# A helical minibinder against an Arenibacter receiver domain

The binder covered a mostly helical face of a response regulator receiver domain-containing protein from Arenibacter, where nonpolar side chains lay among charged and polar ones.

Target sequence: MNHKNVLVVENSILDAILIKEAFNHKGIPCNVHLAQSGKEAMDFFKEQGLTLFSNSLDLVLINEELTQVGEVDLIASIKEKAATMVPIIVLTDTKDQSQQSQAPGANSYLAKPLEVTDFVNMINKVKNYWLEVVC

Starting binder, 75 residues: MRAVQRRFREVVRIRELFDIVRRSPDAEDRDFVIRIIRRLSKVASDSDDEEDAELFAFLREIVRDVDRRRRRRRR

In silico complex, binder last:
Amino acid sequence: MNHKNVLVVENSILDAILIKEAFNHKGIPCNVHLAQSGKEAMDFFKEQGLTLFSNSLDLVLINEELTQVGEVDLIASIKEKAATMVPIIVLTDTKDQSQQSQAPGANSYLAKPLEVTDFVNMINKVKNYWLEVVC
Amino acid sequence: MRAVQRRFREVVRIRELFDIVRRSPDAEDRDFVIRIIRRLSKVASDSDDEEDAELFAFLREIVRDVDRRRRRRRR
């Protein structure tokens, strides 16, 4: 069984590490790549996209704050570069009306829970649905 | 303003991680959280940001205390 490749674009290093550790705690093995900015994510595609991620990216999680890189829509860029239809999940820091965010290429929007255990549980549900059921 | 909210949430989450290490009866939960704290401590040692430096000095003390407790609990 192949490792799943996951890209996480998140400017909070604490949250990025929580997500990475949750993906690798149990279940399907995942290669989790962390980018702390939209620019880092785009640079990663420039360096890796010819060999790895354009053909084997299985899931993307993006902090809503990082979906615009200057005038560039990061979600659109990822979808153009990925060889397959990759699910894209947008994470938000607020729950109020922030769910009206527009990321038209996203498959789902999820508010990051404040408490660590809830956050980890949310990531486990994302993993189960998009990597274990849909595959 | 968003940077301030992000820092606040980070502080809250770090306190929870520390509480899990000190109080959780589940060794698997404690080990999971210890891995997270160690990774954060490594990132803190590499950071040039002064606000990160203060936060991560606190994290280094937590990691040091956790390692001390684990050596005493080995049996």

The binder's first two helices lay across the target's Ile13, Leu14, Ile17, Leu18, Leu114, Val116, Phe119 and Val120, and reached its acidic Asp15, Glu21, Glu65 and Asp93. All structures and outcomes here were computed, and none was measured in the laboratory. In each trial, a script made one or more swaps in the best binder so far, called the working design.

## 1. Glu28→Leu

The binder's Glu28, which only grazed the target's His25, became leucine. The swap was predicted to be damaging and was dropped. The variant could not be placed reliably on the target, so contacts offered no explanation.

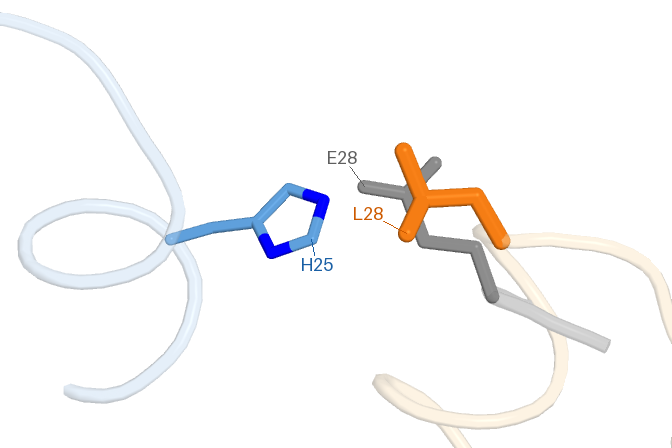
Glu28→Leu beside target His25, with the old side chain gray, the new one orange and the target residue blue. The close-ups each come from a single predicted structure, whose polar contacts are dashed; the description keeps to bonds found in a majority of the models.

## 2. Arg13→Tyr

Tyrosine replaced the binder's Arg13, which lay against the target's Leu14, Val116 and Phe119, paired with Asp15, hydrogen-bonded to the backbone of Pro113 and Leu114, and sat near positively charged Lys112. This was predicted to be advantageous, and the variant became the working design.

Tyr13 kept the nonpolar contacts and the Pro113 hydrogen bond, and added packing against target Leu18, Pro113, Leu114 and Glu115. The binder's Arg9 took over the Asp15 salt bridge. An aromatic ring probably suited this largely nonpolar site better than a positive charge beside Lys112.

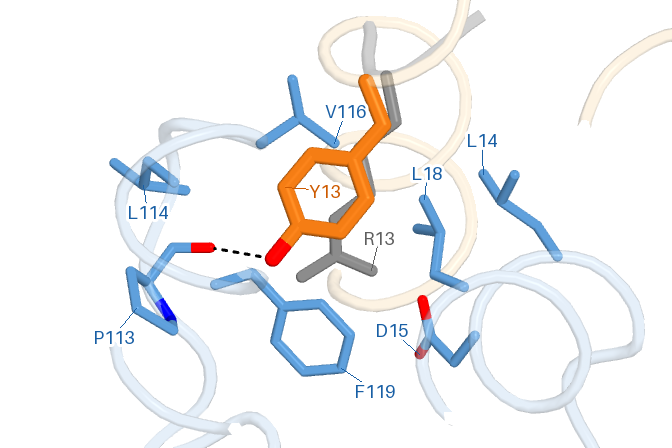
Arg13→Tyr among target Leu14, Asp15, Leu18, Pro113, Leu114, Val116 and Phe119.

## 3. Arg9→Tyr

The binder's Arg9, now bridging target Asp15 and Asp93 while resting against Lys112, became tyrosine. Predicted to be severely damaging, the swap was discarded. No dependable pose emerged, plausibly because a neutral ring could not replace the charge between two carboxylates.

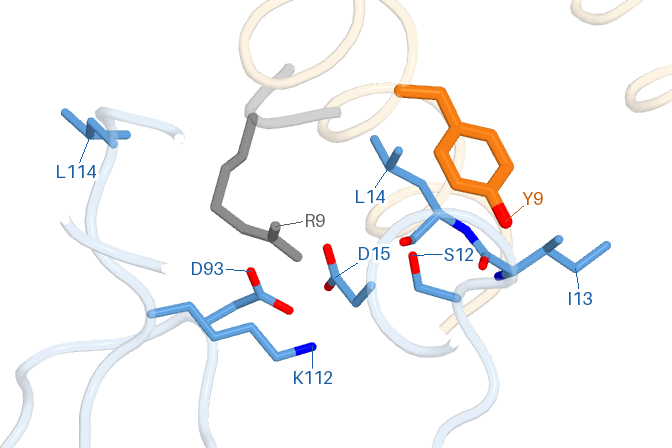
Arg9→Tyr overlaid on the earlier pose, near target Asp15, Asp93 and Lys112.

## 4. Arg35→Gln

Glutamine replaced the binder's Arg35, a salt-bridge partner of target Glu21. The change was predicted to be tolerated, but without a gain it was not kept. Gln35 scarcely reached Glu21, suggesting that this bridge was dispensable, perhaps because the binder's Arg39 also paired there.

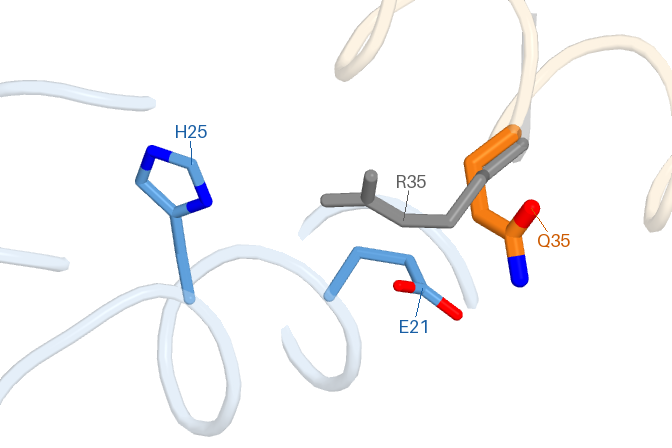
Arg35→Gln beside target Glu21 and His25.

## 5. Arg2→Gln, Val12→Pro and Leu17→Tyr

In the binder's first helix, Arg2 touched target Glu65, Val12 brushed Leu114, and Leu17 rested on Val116. Changing them to glutamine, proline and tyrosine was predicted to be highly damaging, and the working design stood. No reliable complex was found. Proline may have disrupted the helix, although its effect was not isolated.

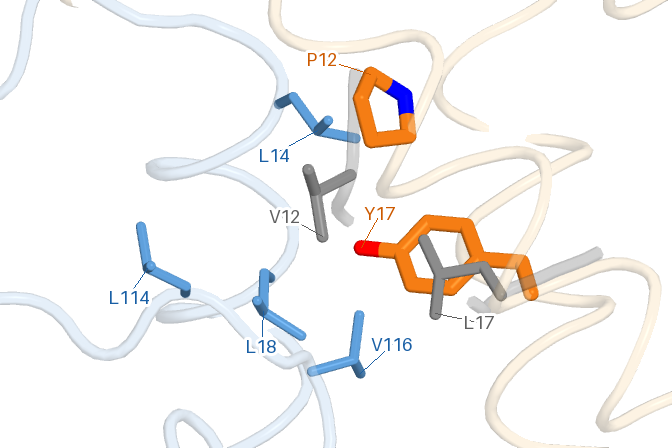
Leu17→Tyr and Val12→Pro with target Leu14, Leu18, Leu114 and Val116.

## 6. Gln5→His, Arg6→Lys and Ile36→Pro

The binder's Gln5 skimmed target Asp93 and Thr94, Arg6 paired with Glu65 and touched Asp93, and Ile36 met Leu18 and Glu21. Histidine, lysine and proline in their places were together predicted to be damaging and were set aside.

His5 made no lasting contact, Lys6 kept arginine's partners and added target Asn11 and Ser12, and Pro36 kept isoleucine's. These contacts did not explain the setback; strain from proline within a helix was one possibility.

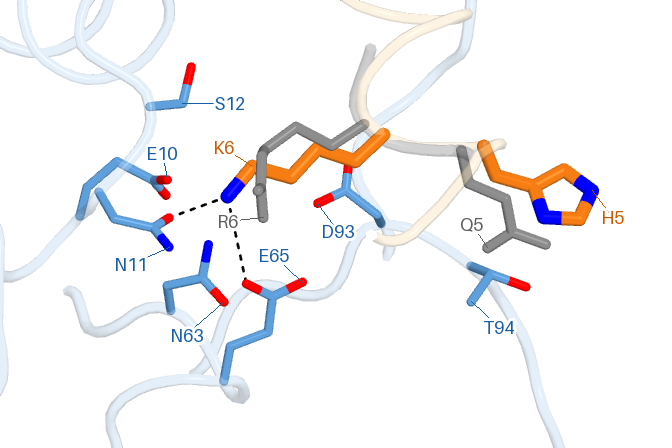
Arg6→Lys and Gln5→His near target Asn11, Ser12, Glu65, Asp93 and Thr94.

## 7. Arg9→His, Glu28→Asp and Arg39→Leu

These swaps altered the binder's Arg9, paired with target Asp15 and Asp93; Glu28, just reaching Lys26; and Arg39, which lay on Ile17 and paired with Glu21. The set was predicted to be severely damaging and was dropped. The pose became uncertain. Losing both arginines' salt bridges was a likely cause, though no single swap could be blamed.

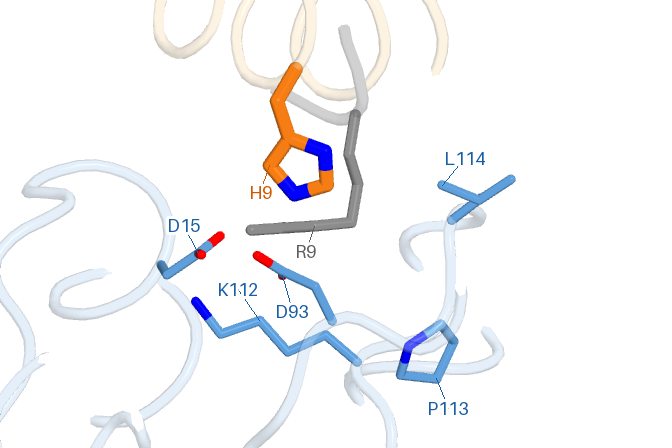
Arg9→His near target Asp15, Asp93 and Lys112.

## 8. Ile36→Arg

Arginine replaced the binder's Ile36, which sat against target Leu18 and Glu21. The prediction was strongly damaging, so isoleucine stayed. The variant had no trustworthy placement. Despite the nearby glutamate, a long, charged side chain probably fitted poorly against Leu18.

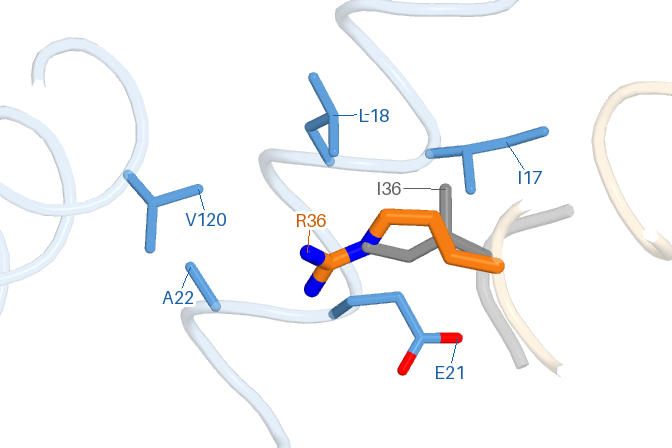
Ile36→Arg among target Ile17, Leu18, Glu21, Ala22 and Val120.

## 9. Ile36→Val

The same Ile36, against target Leu18 and Glu21, became valine. This swap was predicted to be advantageous and was carried forward. Val36 retained both contacts with one carbon fewer, suggesting that the site preferred a compact nonpolar residue that, unlike proline, preserved helical hydrogen bonding.

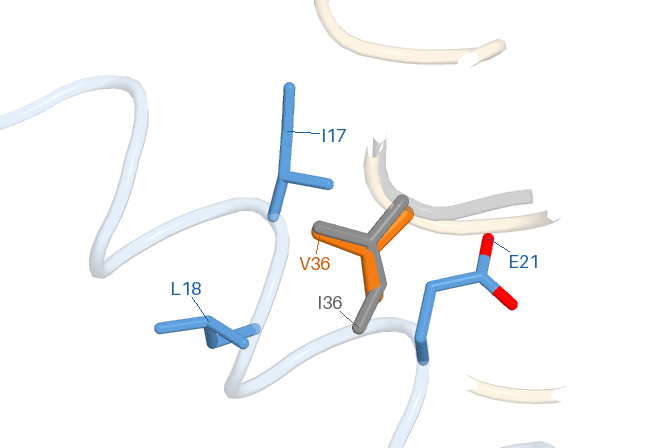
Ile36→Val beside target Ile17, Leu18 and Glu21.

## 10. Ala44→Met

The binder's Ala44, which had no persistent target contact, became methionine. The swap was predicted to be neutral and was not retained. Met44 also failed to engage the target, which probably explained the indifference.

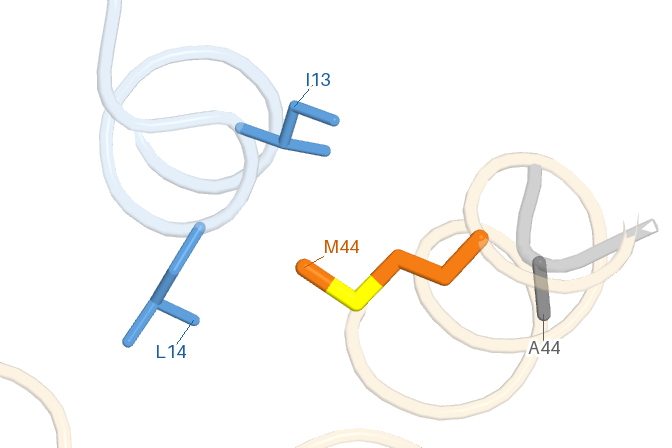
Ala44→Met with target Ile13 and Leu14.

## 11. Leu17→Met, Val33→Phe and Leu40→Thr

The binder's Leu17 touched target Val116, Val33 had no stable partner, and Leu40 covered Ile13, Leu14 and Ile17. Swapping them for methionine, phenylalanine and threonine was predicted to be advantageous, and all three entered the working design.

Met17 added target Leu14, while Phe33 reached Leu18, Val116, Thr117 and Val120. Thr40 held Ile13 and Leu14, but both it and the binder's Arg39 lost Ile17. Broader nonpolar coverage may have outweighed that loss, though the individual contributions remained unknown.

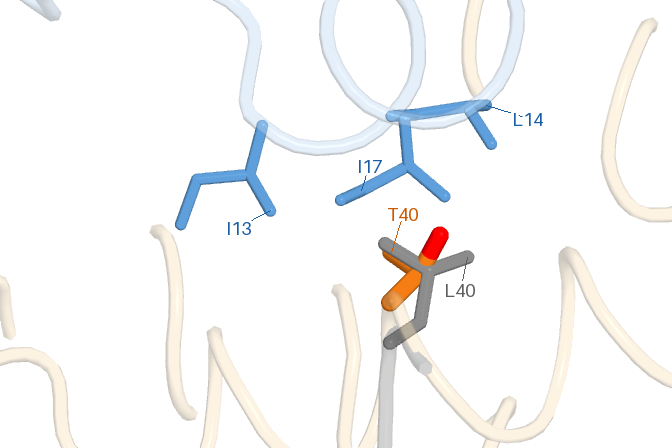
Leu40→Thr beside target Ile13, Leu14 and Ile17.

## 12. Glu16→Ile, Phe32→Gly and Phe56→Leu

The binder's Glu16 lay along target Glu115 and hydrogen-bonded to the Val116 backbone. Its Phe32 covered target Glu21, Ala22, His25 and Val120, and its Phe56 touched Leu14. Isoleucine, glycine and leucine here were predicted to be very damaging and were rejected. No convincing pose remained. The lost hydrogen bond, lost aromatic packing and glycine's flexibility could each have contributed.

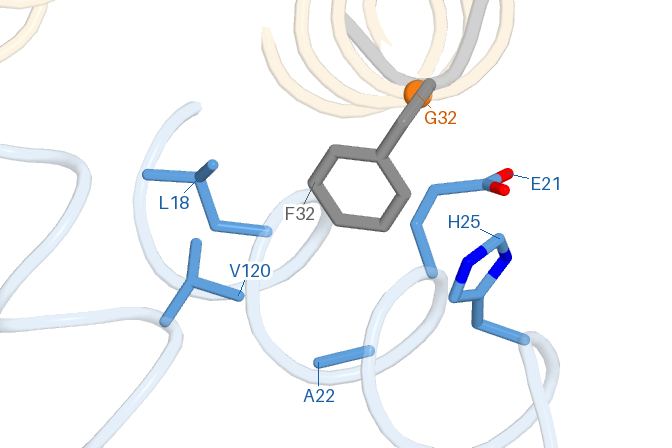
Phe32→Gly overlaid on the earlier pose, with target Glu21, Ala22, His25 and Val120.

## 13. Ser47→Arg

Ser47, in a binder loop at the edge of target Ile13, became arginine. Predicted to be tolerated, the swap brought no clear benefit and was left out. Arg47 leaned on target Ile13 and Gln36, but the binder's Glu28 lost a salt bridge to Lys26, so gains and losses may have cancelled.

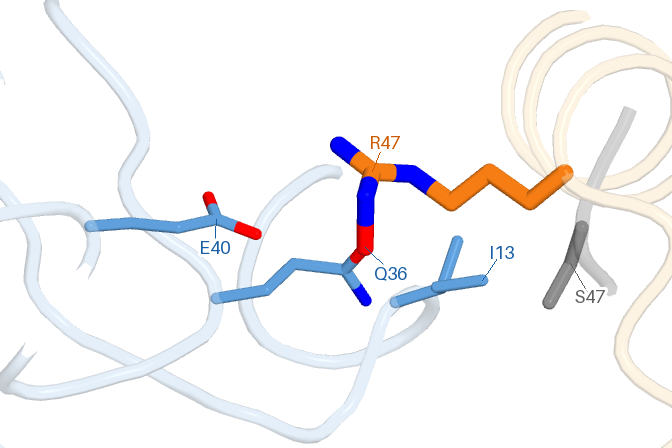
Ser47→Arg near target Ile13, Gln36 and Glu40.

## 14. Gln5→Arg

Arginine replaced the binder's Gln5, which lightly touched target Asp93 and Thr94. The predicted effect was negligible, and glutamine stayed. Arg5 made the same glancing contacts without a salt bridge, apparently gaining little from its charge.

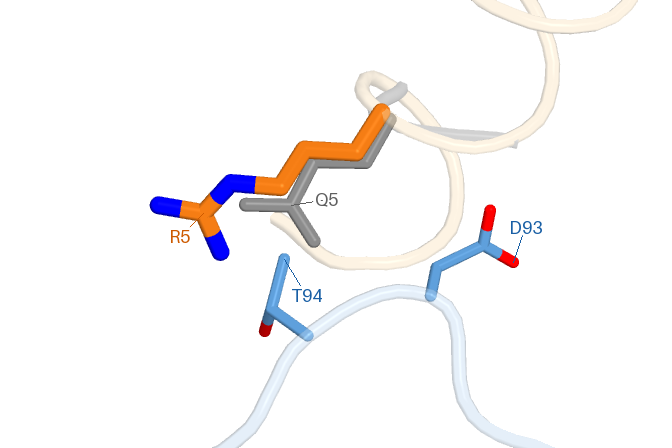
Gln5→Arg beside target Asp93 and Thr94.

## 15. Phe56→Ile

Phe56, reaching target Leu14 from the binder's third helix, became isoleucine. This was predicted to be tolerated, leaving the working design unchanged. Ile56 lost steady contact while the binder's Ile14 settled against target Leu14, perhaps compensating.

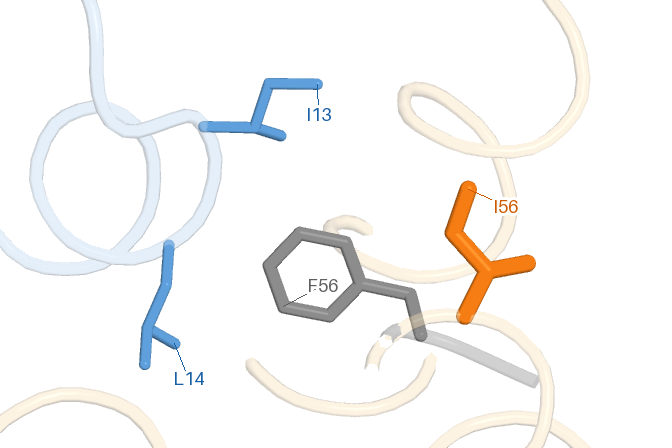
Phe56→Ile with target Ile13 and Leu14.

## 16. Thr40→Val

Valine replaced the binder's Thr40, which touched target Ile13 and Leu14. The prediction was essentially unchanged, so threonine remained. Val40 met target Leu14 and Ile17 instead, suggesting that either similarly sized side chain could serve and the hydroxyl mattered little.

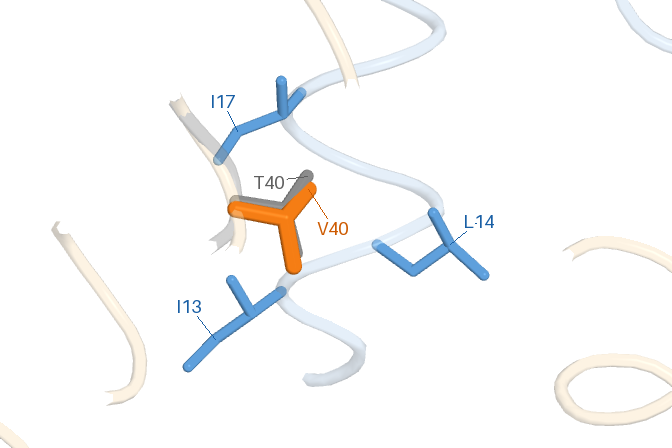
Thr40→Val beside target Ile13, Leu14 and Ile17.

## 17. Arg2→Ala, Arg39→Lys and Glu50→Pro

The binder's Arg2 paired with target Glu64 and touched Glu65, Arg39 paired with Glu21, and Glu50 had no regular contact. Alanine, lysine and proline at these positions were predicted to be advantageous together and were adopted.

Ala2 still touched Glu65 but lost the Glu64 bridge, Lys39 preserved the Glu21 bridge, and Pro50 stayed off the interface. The contacts did not account for the gain. Proline near the start of the third helix might have steadied the binder, but it was not tried alone.

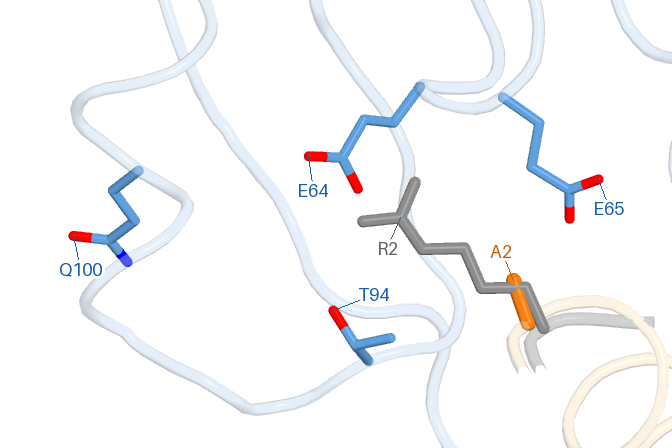
Arg2→Ala near target Glu64, Glu65, Thr94 and Gln100.

## 18. Asp52→Ala

The binder's Asp52, resting against target Ile13, became alanine. The swap was predicted to be tolerated but was not taken up. Ala52 hardly reached Ile13, implying that this contact contributed little.

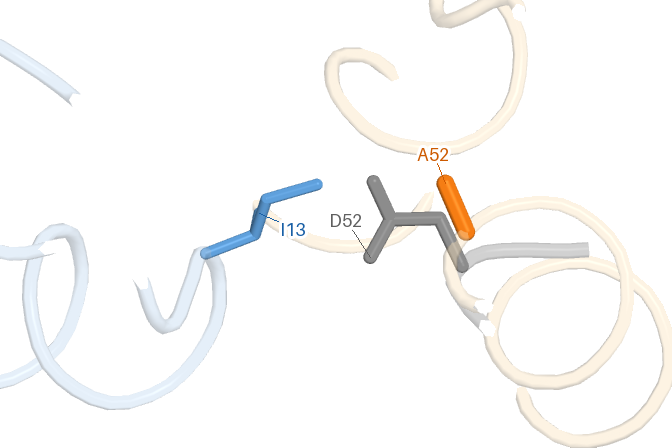
Asp52→Ala beside target Ile13.

## The resulting design and its interface

The best design came from trial 17 and carried Arg2→Ala, Arg13→Tyr, Leu17→Met, Val33→Phe, Ile36→Val, Arg39→Lys, Leu40→Thr and Glu50→Pro. It was predicted to be far better than the start, with a confidently modelled interface.

Final sequence: MAAVQRRFREVVYIREMFDIVRRSPDAEDRDFFIRVIRKTSKVASDSDDPEDAELFAFLREIVRDVDRRRRRRRR

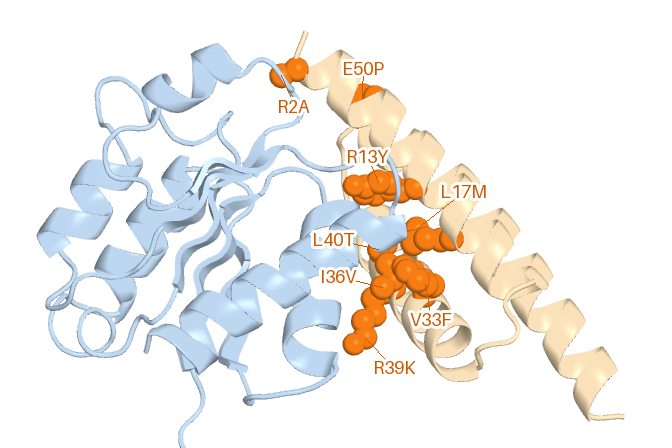
The whole final complex, with the target pale blue, the binder pale orange and side chains differing from the start as orange spheres.

The predictions favored nonpolar coverage of the target's Leu14, Leu18, Val116, Phe119 and Val120. The clearest evidence supported an aromatic tyrosine at binder position 13 and a compact valine at 36. The binder's nonpolar Met17, Phe32 and Phe33, and the hydrogen bond from its Glu16 to the target backbone, had support only from grouped swaps.

Around this patch, the predictions favored arginine at binder position 9, between target Asp15 and Asp93, and probably a positive residue at 39, facing Glu21. Binder positions 5, 35, 40, 44, 47, 52 and 56 accepted the single swaps tried. The predictions argued against replacing Arg9, placing arginine at 36 or leucine at 28, and, less certainly, putting proline or glycine within the two main contact helices.